Interviewer: The binder covers a surface of short helices and loops on a eumetazoan cytochrome b5 heme-binding domain-containing protein.

The target sequence is: MDRMVSLKEIQKHNKVDNAWIVIDGKVYNVSSYIASHPGGDSILKNVGGDATEGFHNQPAHRVVKNHIASLLQKFYVGLLALEKENFDNQP

The starting minibinder, 65 residues long, is: SKREKLIKEYEKEFKLAEKQYKKQYEKEGIVYDFEFEPSKSFDGFMAKYKKLYLEDLEIELKKLQ

Predicted starting complex, target first:
């Protein structure tokens, strides 16, 4: 079962060594990516938040998307939950 | 055709990606991207990237059938 993760929880993971992002409604821990990549600081702009738009605005990601989706699975944490409303209310 | 449009779209995006990687390589002396090991060989990096691009295109072309 996928972990459901609130946006507020994701916002707590906003540091270079504890970094989560959201892409297409999925939450990823990208801490190891940032630590190991030159220029990884540019991804910090979206750490602790939703990086969907920025991720898809790069041509390099759009033509290897199936490969990247497979790689992102390694960092997968869970699904972005609707934060509000009464998420834990009733089924 | 739908297949031909997809192929052209992929080629356009690949050329943009190559320009982006080349600019990075010229600035920093290495080229890298998500999950690829940084490389001091621009041509070597692009050969690996092109292989993945062609595999990705093949997957997307199958979805049209």
């Amino acid at each position: 079962m996928d972990r459901m993760v609130s946006l507020k929880e994701i916002q707590k993971h906003n540091k270079v060594d504890n970094a989560w992002i959201v892409i297409d409604g999925k939450v990823y821990n990208v801490s190891s990516y940032i630590a190991s990549h030159p220029g990884g600081d540019s991804i910090l702009k979206n750490v602790g938040g939703d990086a969907t738009e920025g991720f898809h605005n790069q041509p390099a990601h759009r033509v290897v998307k199936n490969h990247i989706a497979s790689l992102l699975q390694k960092f997968y944490v869970g699904l972005l939950a609707l934060e509000k409303e009464n998420f834990d209310n009733q089924p | 055709s739908k297949r031909e449009k997809l192929i052209k779209e992929y080629e356009k995006e690949f050329k943009l990606a190559e320009k982006q990687y080349k600019k990075q390589y010229e600035k920093e002396g290495i080229v890298y991207d998500f999950e690829f090991e940084p490389s001091k060989s621009f041509d070597g990096f692009m050969a690996k990237y092109k292989k993945l691009y062609l595999e990705d295109l093949e997957i997307e072309l199958k979805k049209l059938q």

How are its variants judged?

Designer: All structures are predicted, and the outcomes come from scoring their interfaces rather than from measurement. Each variant is compared with the parent sequence, meaning the best design so far.

Interviewer: What does Y53->M do in the binder's second helix?

Designer: Predicted affinity is about the same. Both side chains rest against target V63, suggesting that this contact needs no ring. The replacement is not kept.

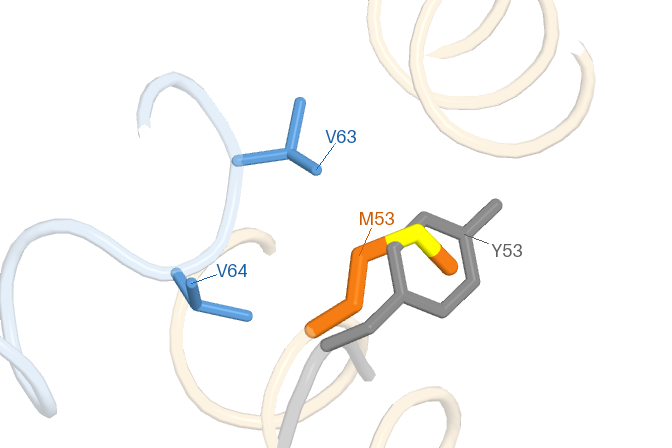
Y53->M beside target V63 and V64, with the old side chain gray, the new one orange and target residues blue. Only one of the repeated predictions is pictured each time, with dashes for its possible hydrogen bonds; the discussion ignores those that don't recur across predictions.

Interviewer: And its neighbor, L52->E?

Designer: That underperforms in silico. Leucine lies against target H67, whereas the glutamate variant cannot be placed reliably. A charge may be a poor substitute for that nonpolar contact.

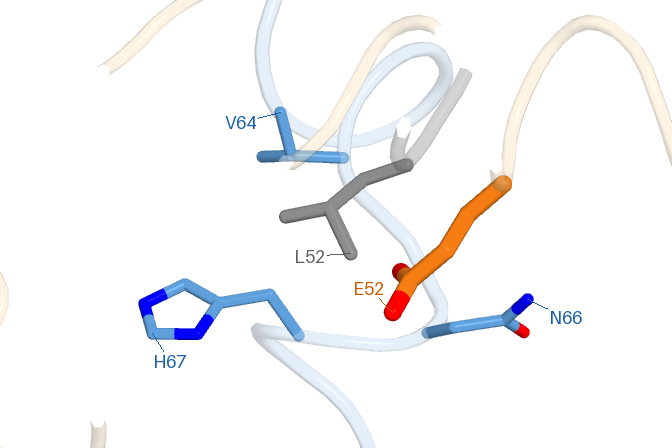
L52->E with target V64, N66 and H67.

Interviewer: What about E18->K in the first helix?

Designer: It is expected to make little difference. Neither residue touches the target consistently, which may be why reversing the charge is tolerated. Binder Y10 and D56 gain polar contacts with target K65, without evident benefit.

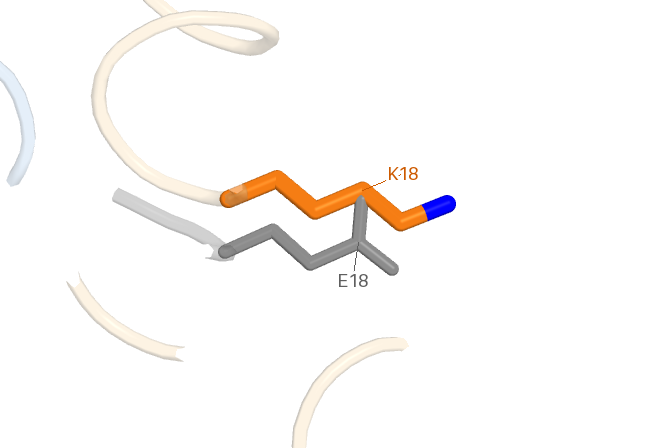
E18->K, with no target residue near enough to draw.

Interviewer: How do A17->L and E28->M fare together?

Designer: Predicted affinity falls. Binder A17 sits against target P59 and A60, while binder E28 has no steady contact. The variant's placement is uncertain. Leucine might crowd the space alanine fills, but the two replacements are not separated.

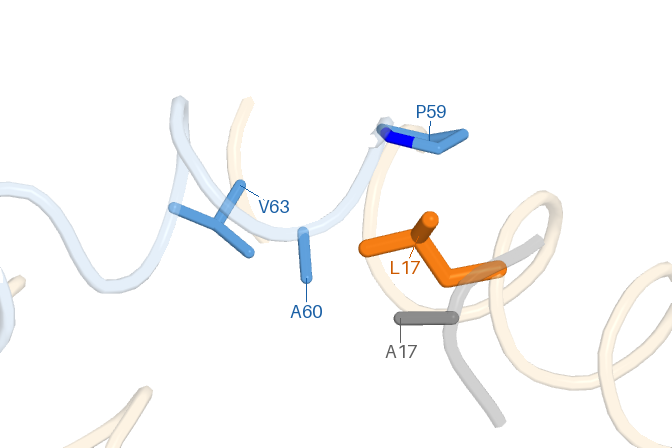
A17->L with target P59, A60 and V63.

Interviewer: What happens with D56->H in the second helix?

Designer: It is expected to hurt. Aspartate hydrogen-bonds to the backbone of target K65 and N66, and to the N66 side chain. With histidine, no dependable binding arrangement emerges. A small carboxylate suits exposed backbone amides, and a ring probably cannot reproduce that fit.

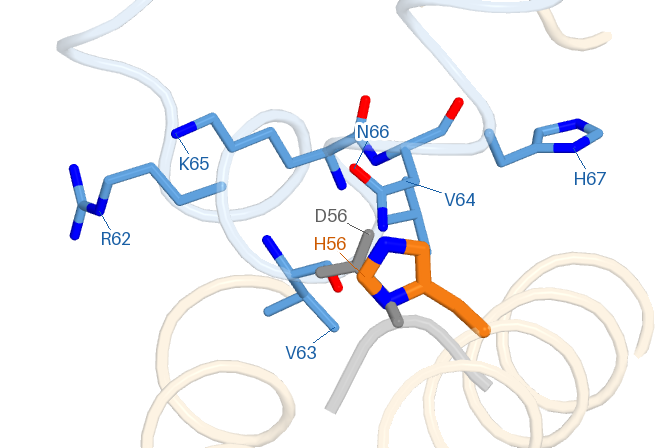
D56->H with the target stretch from R62 to H67.

Interviewer: And L16->E, back in the first helix?

Designer: Predicted affinity holds steady. Glutamate touches target P59 as leucine does, perhaps through its methylene groups, and binder Q20 joins that contact.

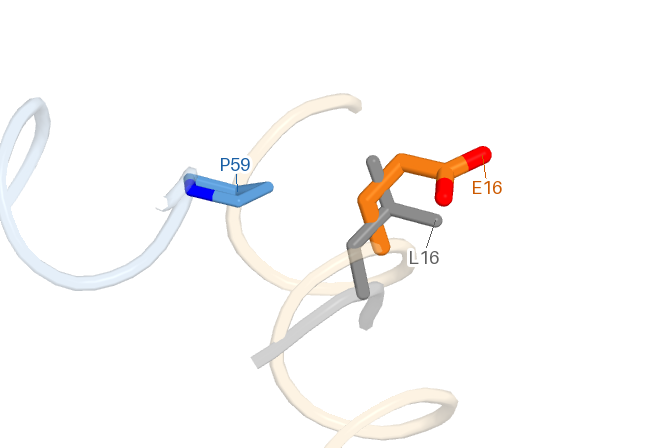
L16->E beside target P59.

Interviewer: What does F36->Y do in the binder's loop?

Designer: The variant ties with the parent sequence in silico. Phenylalanine leans on target H67, while tyrosine only grazes target Y33, H37 and V64. The original ring contact therefore seems dispensable.

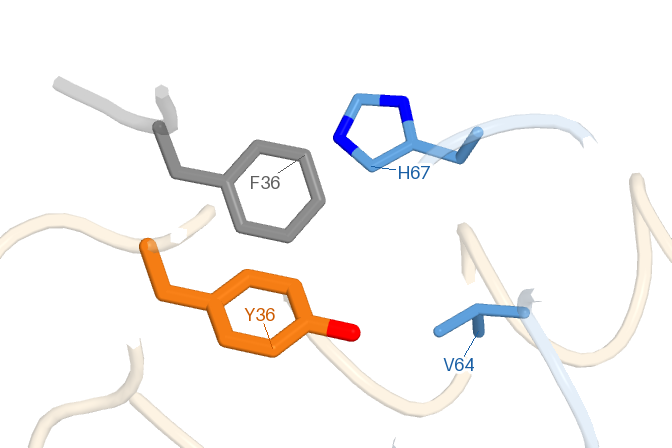
F36->Y with target V64 and H67.

Interviewer: How about Y10->W with L52->F, one in each helix?

Designer: Predicted affinity is essentially unchanged. Tryptophan keeps tyrosine's contact with target V63, and phenylalanine keeps leucine's with target H67 while also reaching L71. There appears to be room for these larger rings, but no net reward.

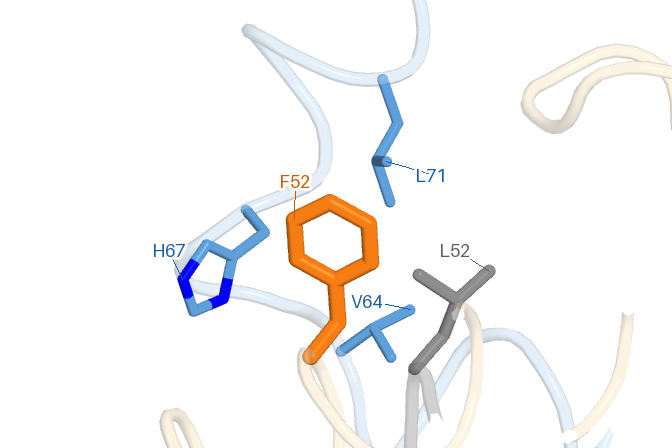
L52->F with target V64, H67 and L71.

Interviewer: And the loop pair Y32->Q and F34->Y?

Designer: Together they are expected neither to help nor to hurt. Binder position 32 shifts from target P38 to H37. Binder F34 touches target Y33, L71, L72 and F75, whereas tyrosine merely brushes L71. The contacts do not explain why that loss costs so little. The starting design remains the parent sequence.

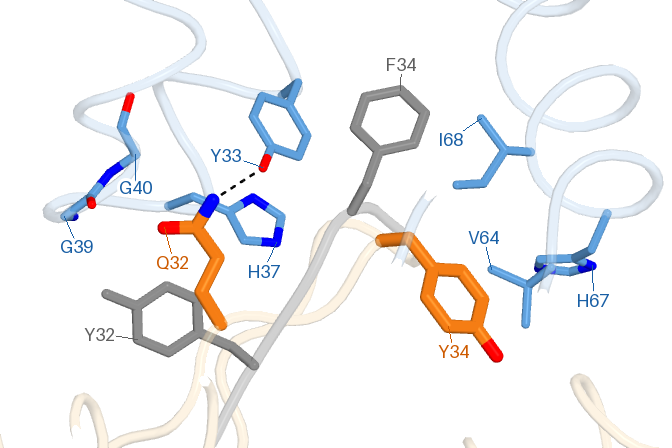
F34->Y and Y32->Q with target residues including Y33, H37, G39 and H67.

Interviewer: What comes of E35->F in the same loop?

Designer: Predicted affinity rises sharply. Glutamate touches only target L71, but phenylalanine settles among target F55, H61, I68, L71 and L72, with a backbone hydrogen bond to H67. Burying a ring in this largely nonpolar pocket is the likely gain. Nearby, binder F34 picks up target I34, and binder E37 hydrogen-bonds to target H37. This variant becomes the parent sequence.

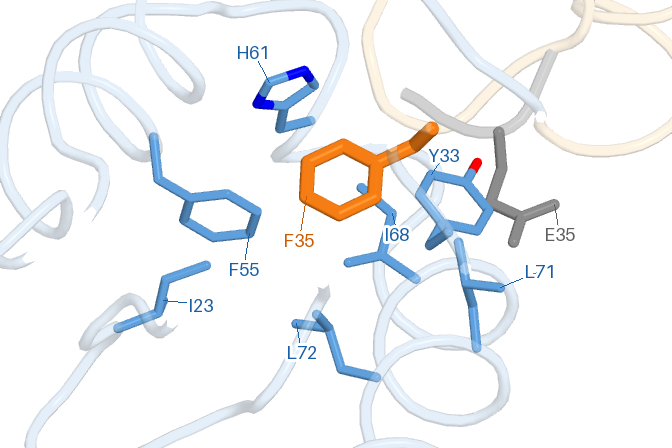
E35->F, with the old binder laid onto the new pose, among target F55, H61, I68, L71 and L72.

Interviewer: What does Y53->M do on this background?

Designer: Again, predicted affinity hardly moves. Methionine preserves the contact with target V63, although binder L16 loses target P59. Tyrosine stays.

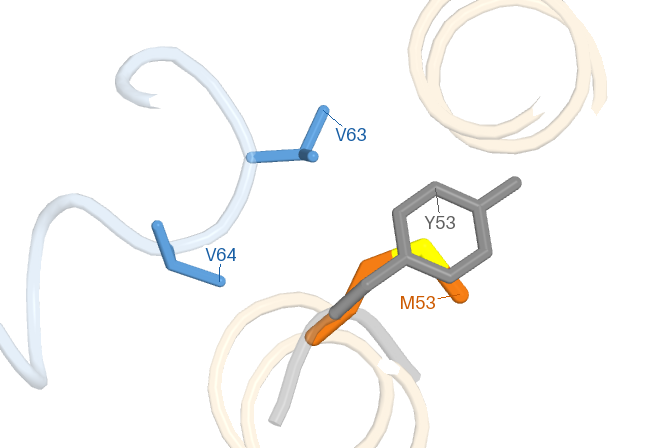
Y53->M next to target V63 and V64.

Interviewer: And F35->D?

Designer: Predicted affinity is lower. Aspartate retains the backbone hydrogen bond to target H67, but of the pocket residues it touches only I68. A short, charged side chain presumably leaves the pocket unfilled and is costly to remove from water.

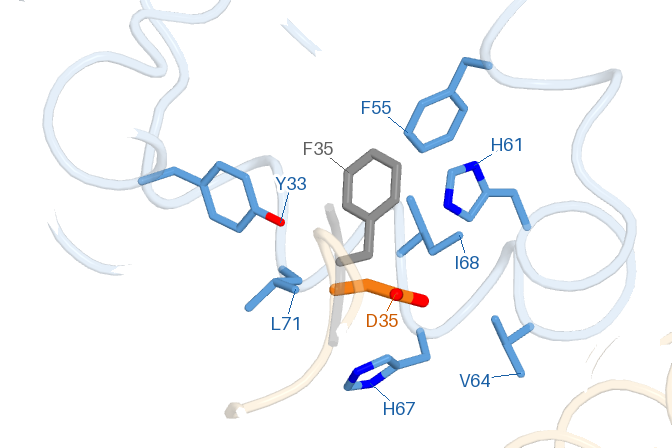
F35->D with target F55, H61, H67, I68 and L71.

Interviewer: How does Y49->F fare in the second helix?

Designer: It outperforms the parent sequence in silico and is carried forward. Removing the hydroxyl forfeits a hydrogen bond to the backbone of target A60, while the ring still meets A60 and V64. Perhaps that bond does not repay the cost of burying a polar group. Elsewhere, binder A17 gains target P59, binder F34 gains target L44, and binder F35 loses its backbone bond, so a shift in fit may also contribute.

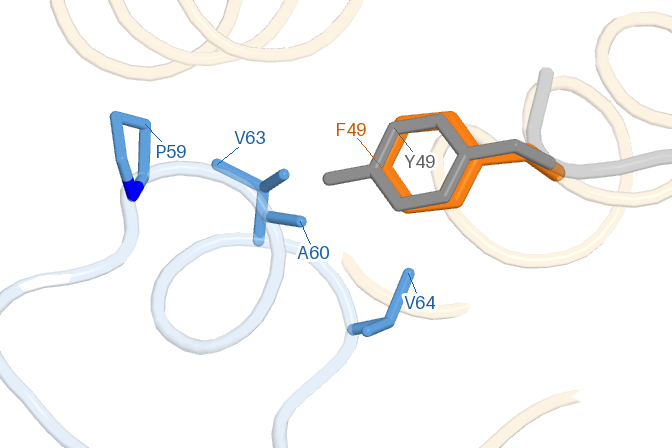
Y49->F with target P59, A60, V63 and V64.

Interviewer: What about D33->N in the loop?

Designer: This replacement is expected to hurt. In the current parent sequence, aspartate touches and hydrogen-bonds to target H61. Asparagine gives that up and only skims target Y33 and H37. Since the two are similar in size, the histidine probably favors the carboxylate's charge or its ability to accept hydrogen bonds.

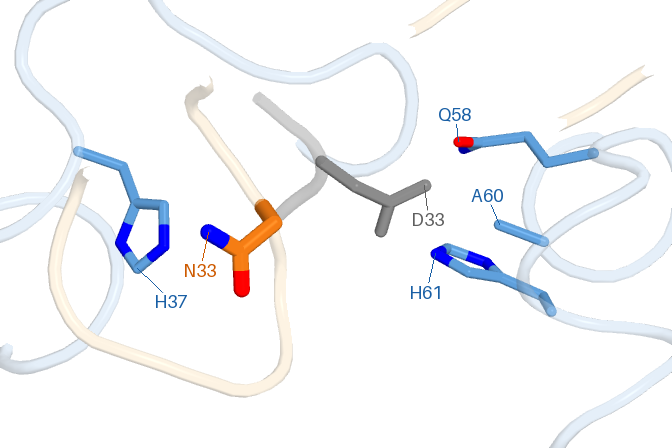
D33->N with target H37, Q58, A60 and H61.

Interviewer: And E13->Y in the first helix, together with F36->L in the loop?

Designer: Predicted affinity is higher, and both enter the parent sequence. Glutamate forms a salt bridge with target R62 and touches P59 and V63. Tyrosine keeps P59 and lies against R62 while hydrogen-bonding to it, a pairing that suits arginine's flat charged group. Leucine makes only glancing contact where phenylalanine rests on target V64 and H67, and binder F35 regains its backbone bond. Neither replacement can be credited alone.

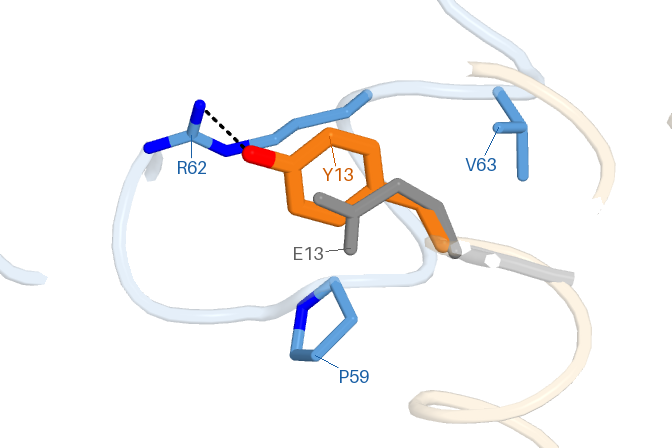
E13->Y with target P59, R62 and V63.

Interviewer: What happens with F49->H and D56->I?

Designer: The variant underperforms badly in silico. Binder F49 normally covers target A60, V63 and V64, and binder D56 bonds to target K65 and N66. The new complex is too uncertain to read contacts from. Adding polarity at the nonpolar patch and removing the hydrogen-bonding carboxylate could both contribute.

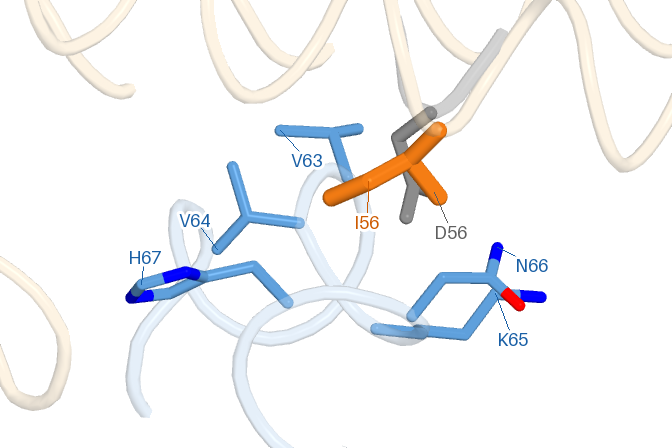
D56->I, with the variant laid onto the earlier design's pose, beside target V63 through H67.

Interviewer: How about A17->R?

Designer: Predicted affinity falls. Arginine hydrogen-bonds to target Q58 and keeps A60, but loses alanine's contact with P59, and binder Y21 comes away from target A60. Taken with the earlier variant containing leucine here, this suggests that a small residue lets the helix sit close.

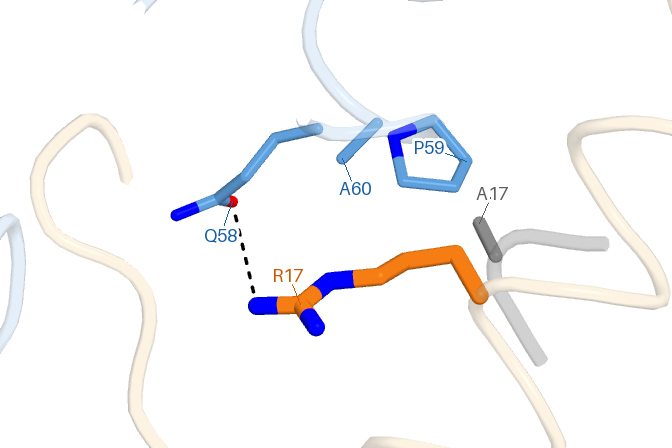
A17->R with target Q58, P59 and A60.

Interviewer: And F35->L?

Designer: It is expected to hurt a great deal. Leucine touches target V64, H67, I68 and L71, but loses the ring's contacts with I43, F55, H61 and L72, along with the backbone bond. Being nonpolar is apparently not enough without phenylalanine's reach and shape. The contacts do not clearly explain why the penalty exceeds aspartate's.

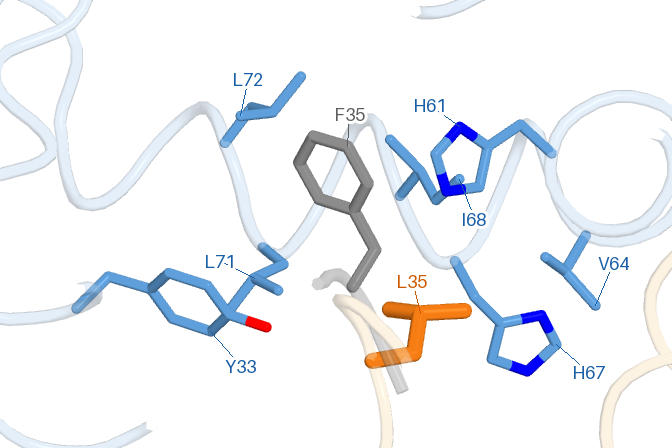
F35->L with target H61, V64, H67, I68, L71 and L72.

Interviewer: Which design ranks highest overall?

Designer: The one carrying E35->F, Y49->F, E13->Y and F36->L. Its predicted affinity is far higher than the starting design's, and its interface is modelled with confidence.

Its sequence is: SKREKLIKEYEKYFKLAEKQYKKQYEKEGIVYDFFLEPSKSFDGFMAKFKKLYLEDLEIELKKLQ

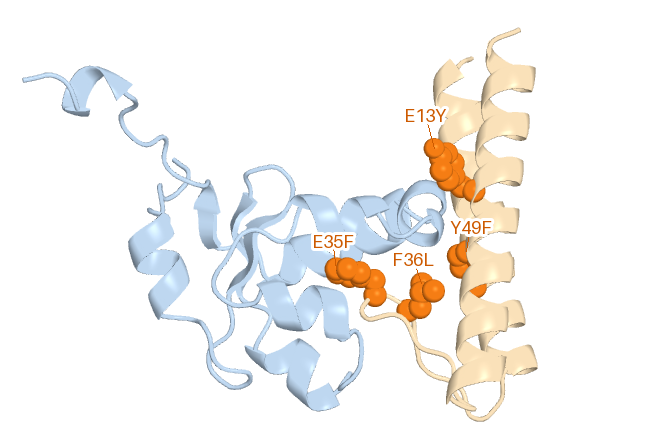
The whole final complex, with the target pale blue, the binder pale orange and side chains that differ from the start as orange spheres.

Interviewer: So what does this target want from a binder?

Designer: Above all, the predictions favor phenylalanine at binder position 35, reaching into the pocket lined by target I43, F55, H61, I68, L71 and L72. They also favor aspartate at binder position 33 for target H61, and at binder position 56 for the backbone of target K65 and N66.

Along the target stretch from P59 to V64, they prefer a small residue at binder position 17 and a nonpolar ring at 49. Binder Y13 against target R62 is favored too, though only as assessed together with binder L36. Binder positions 16, 18 and 53 tolerate the replacements tried.

The predictions argue against acidic residues or leucine at binder position 35, bulk at 17, glutamate at 52, and giving up the aspartate at either 33 or 56.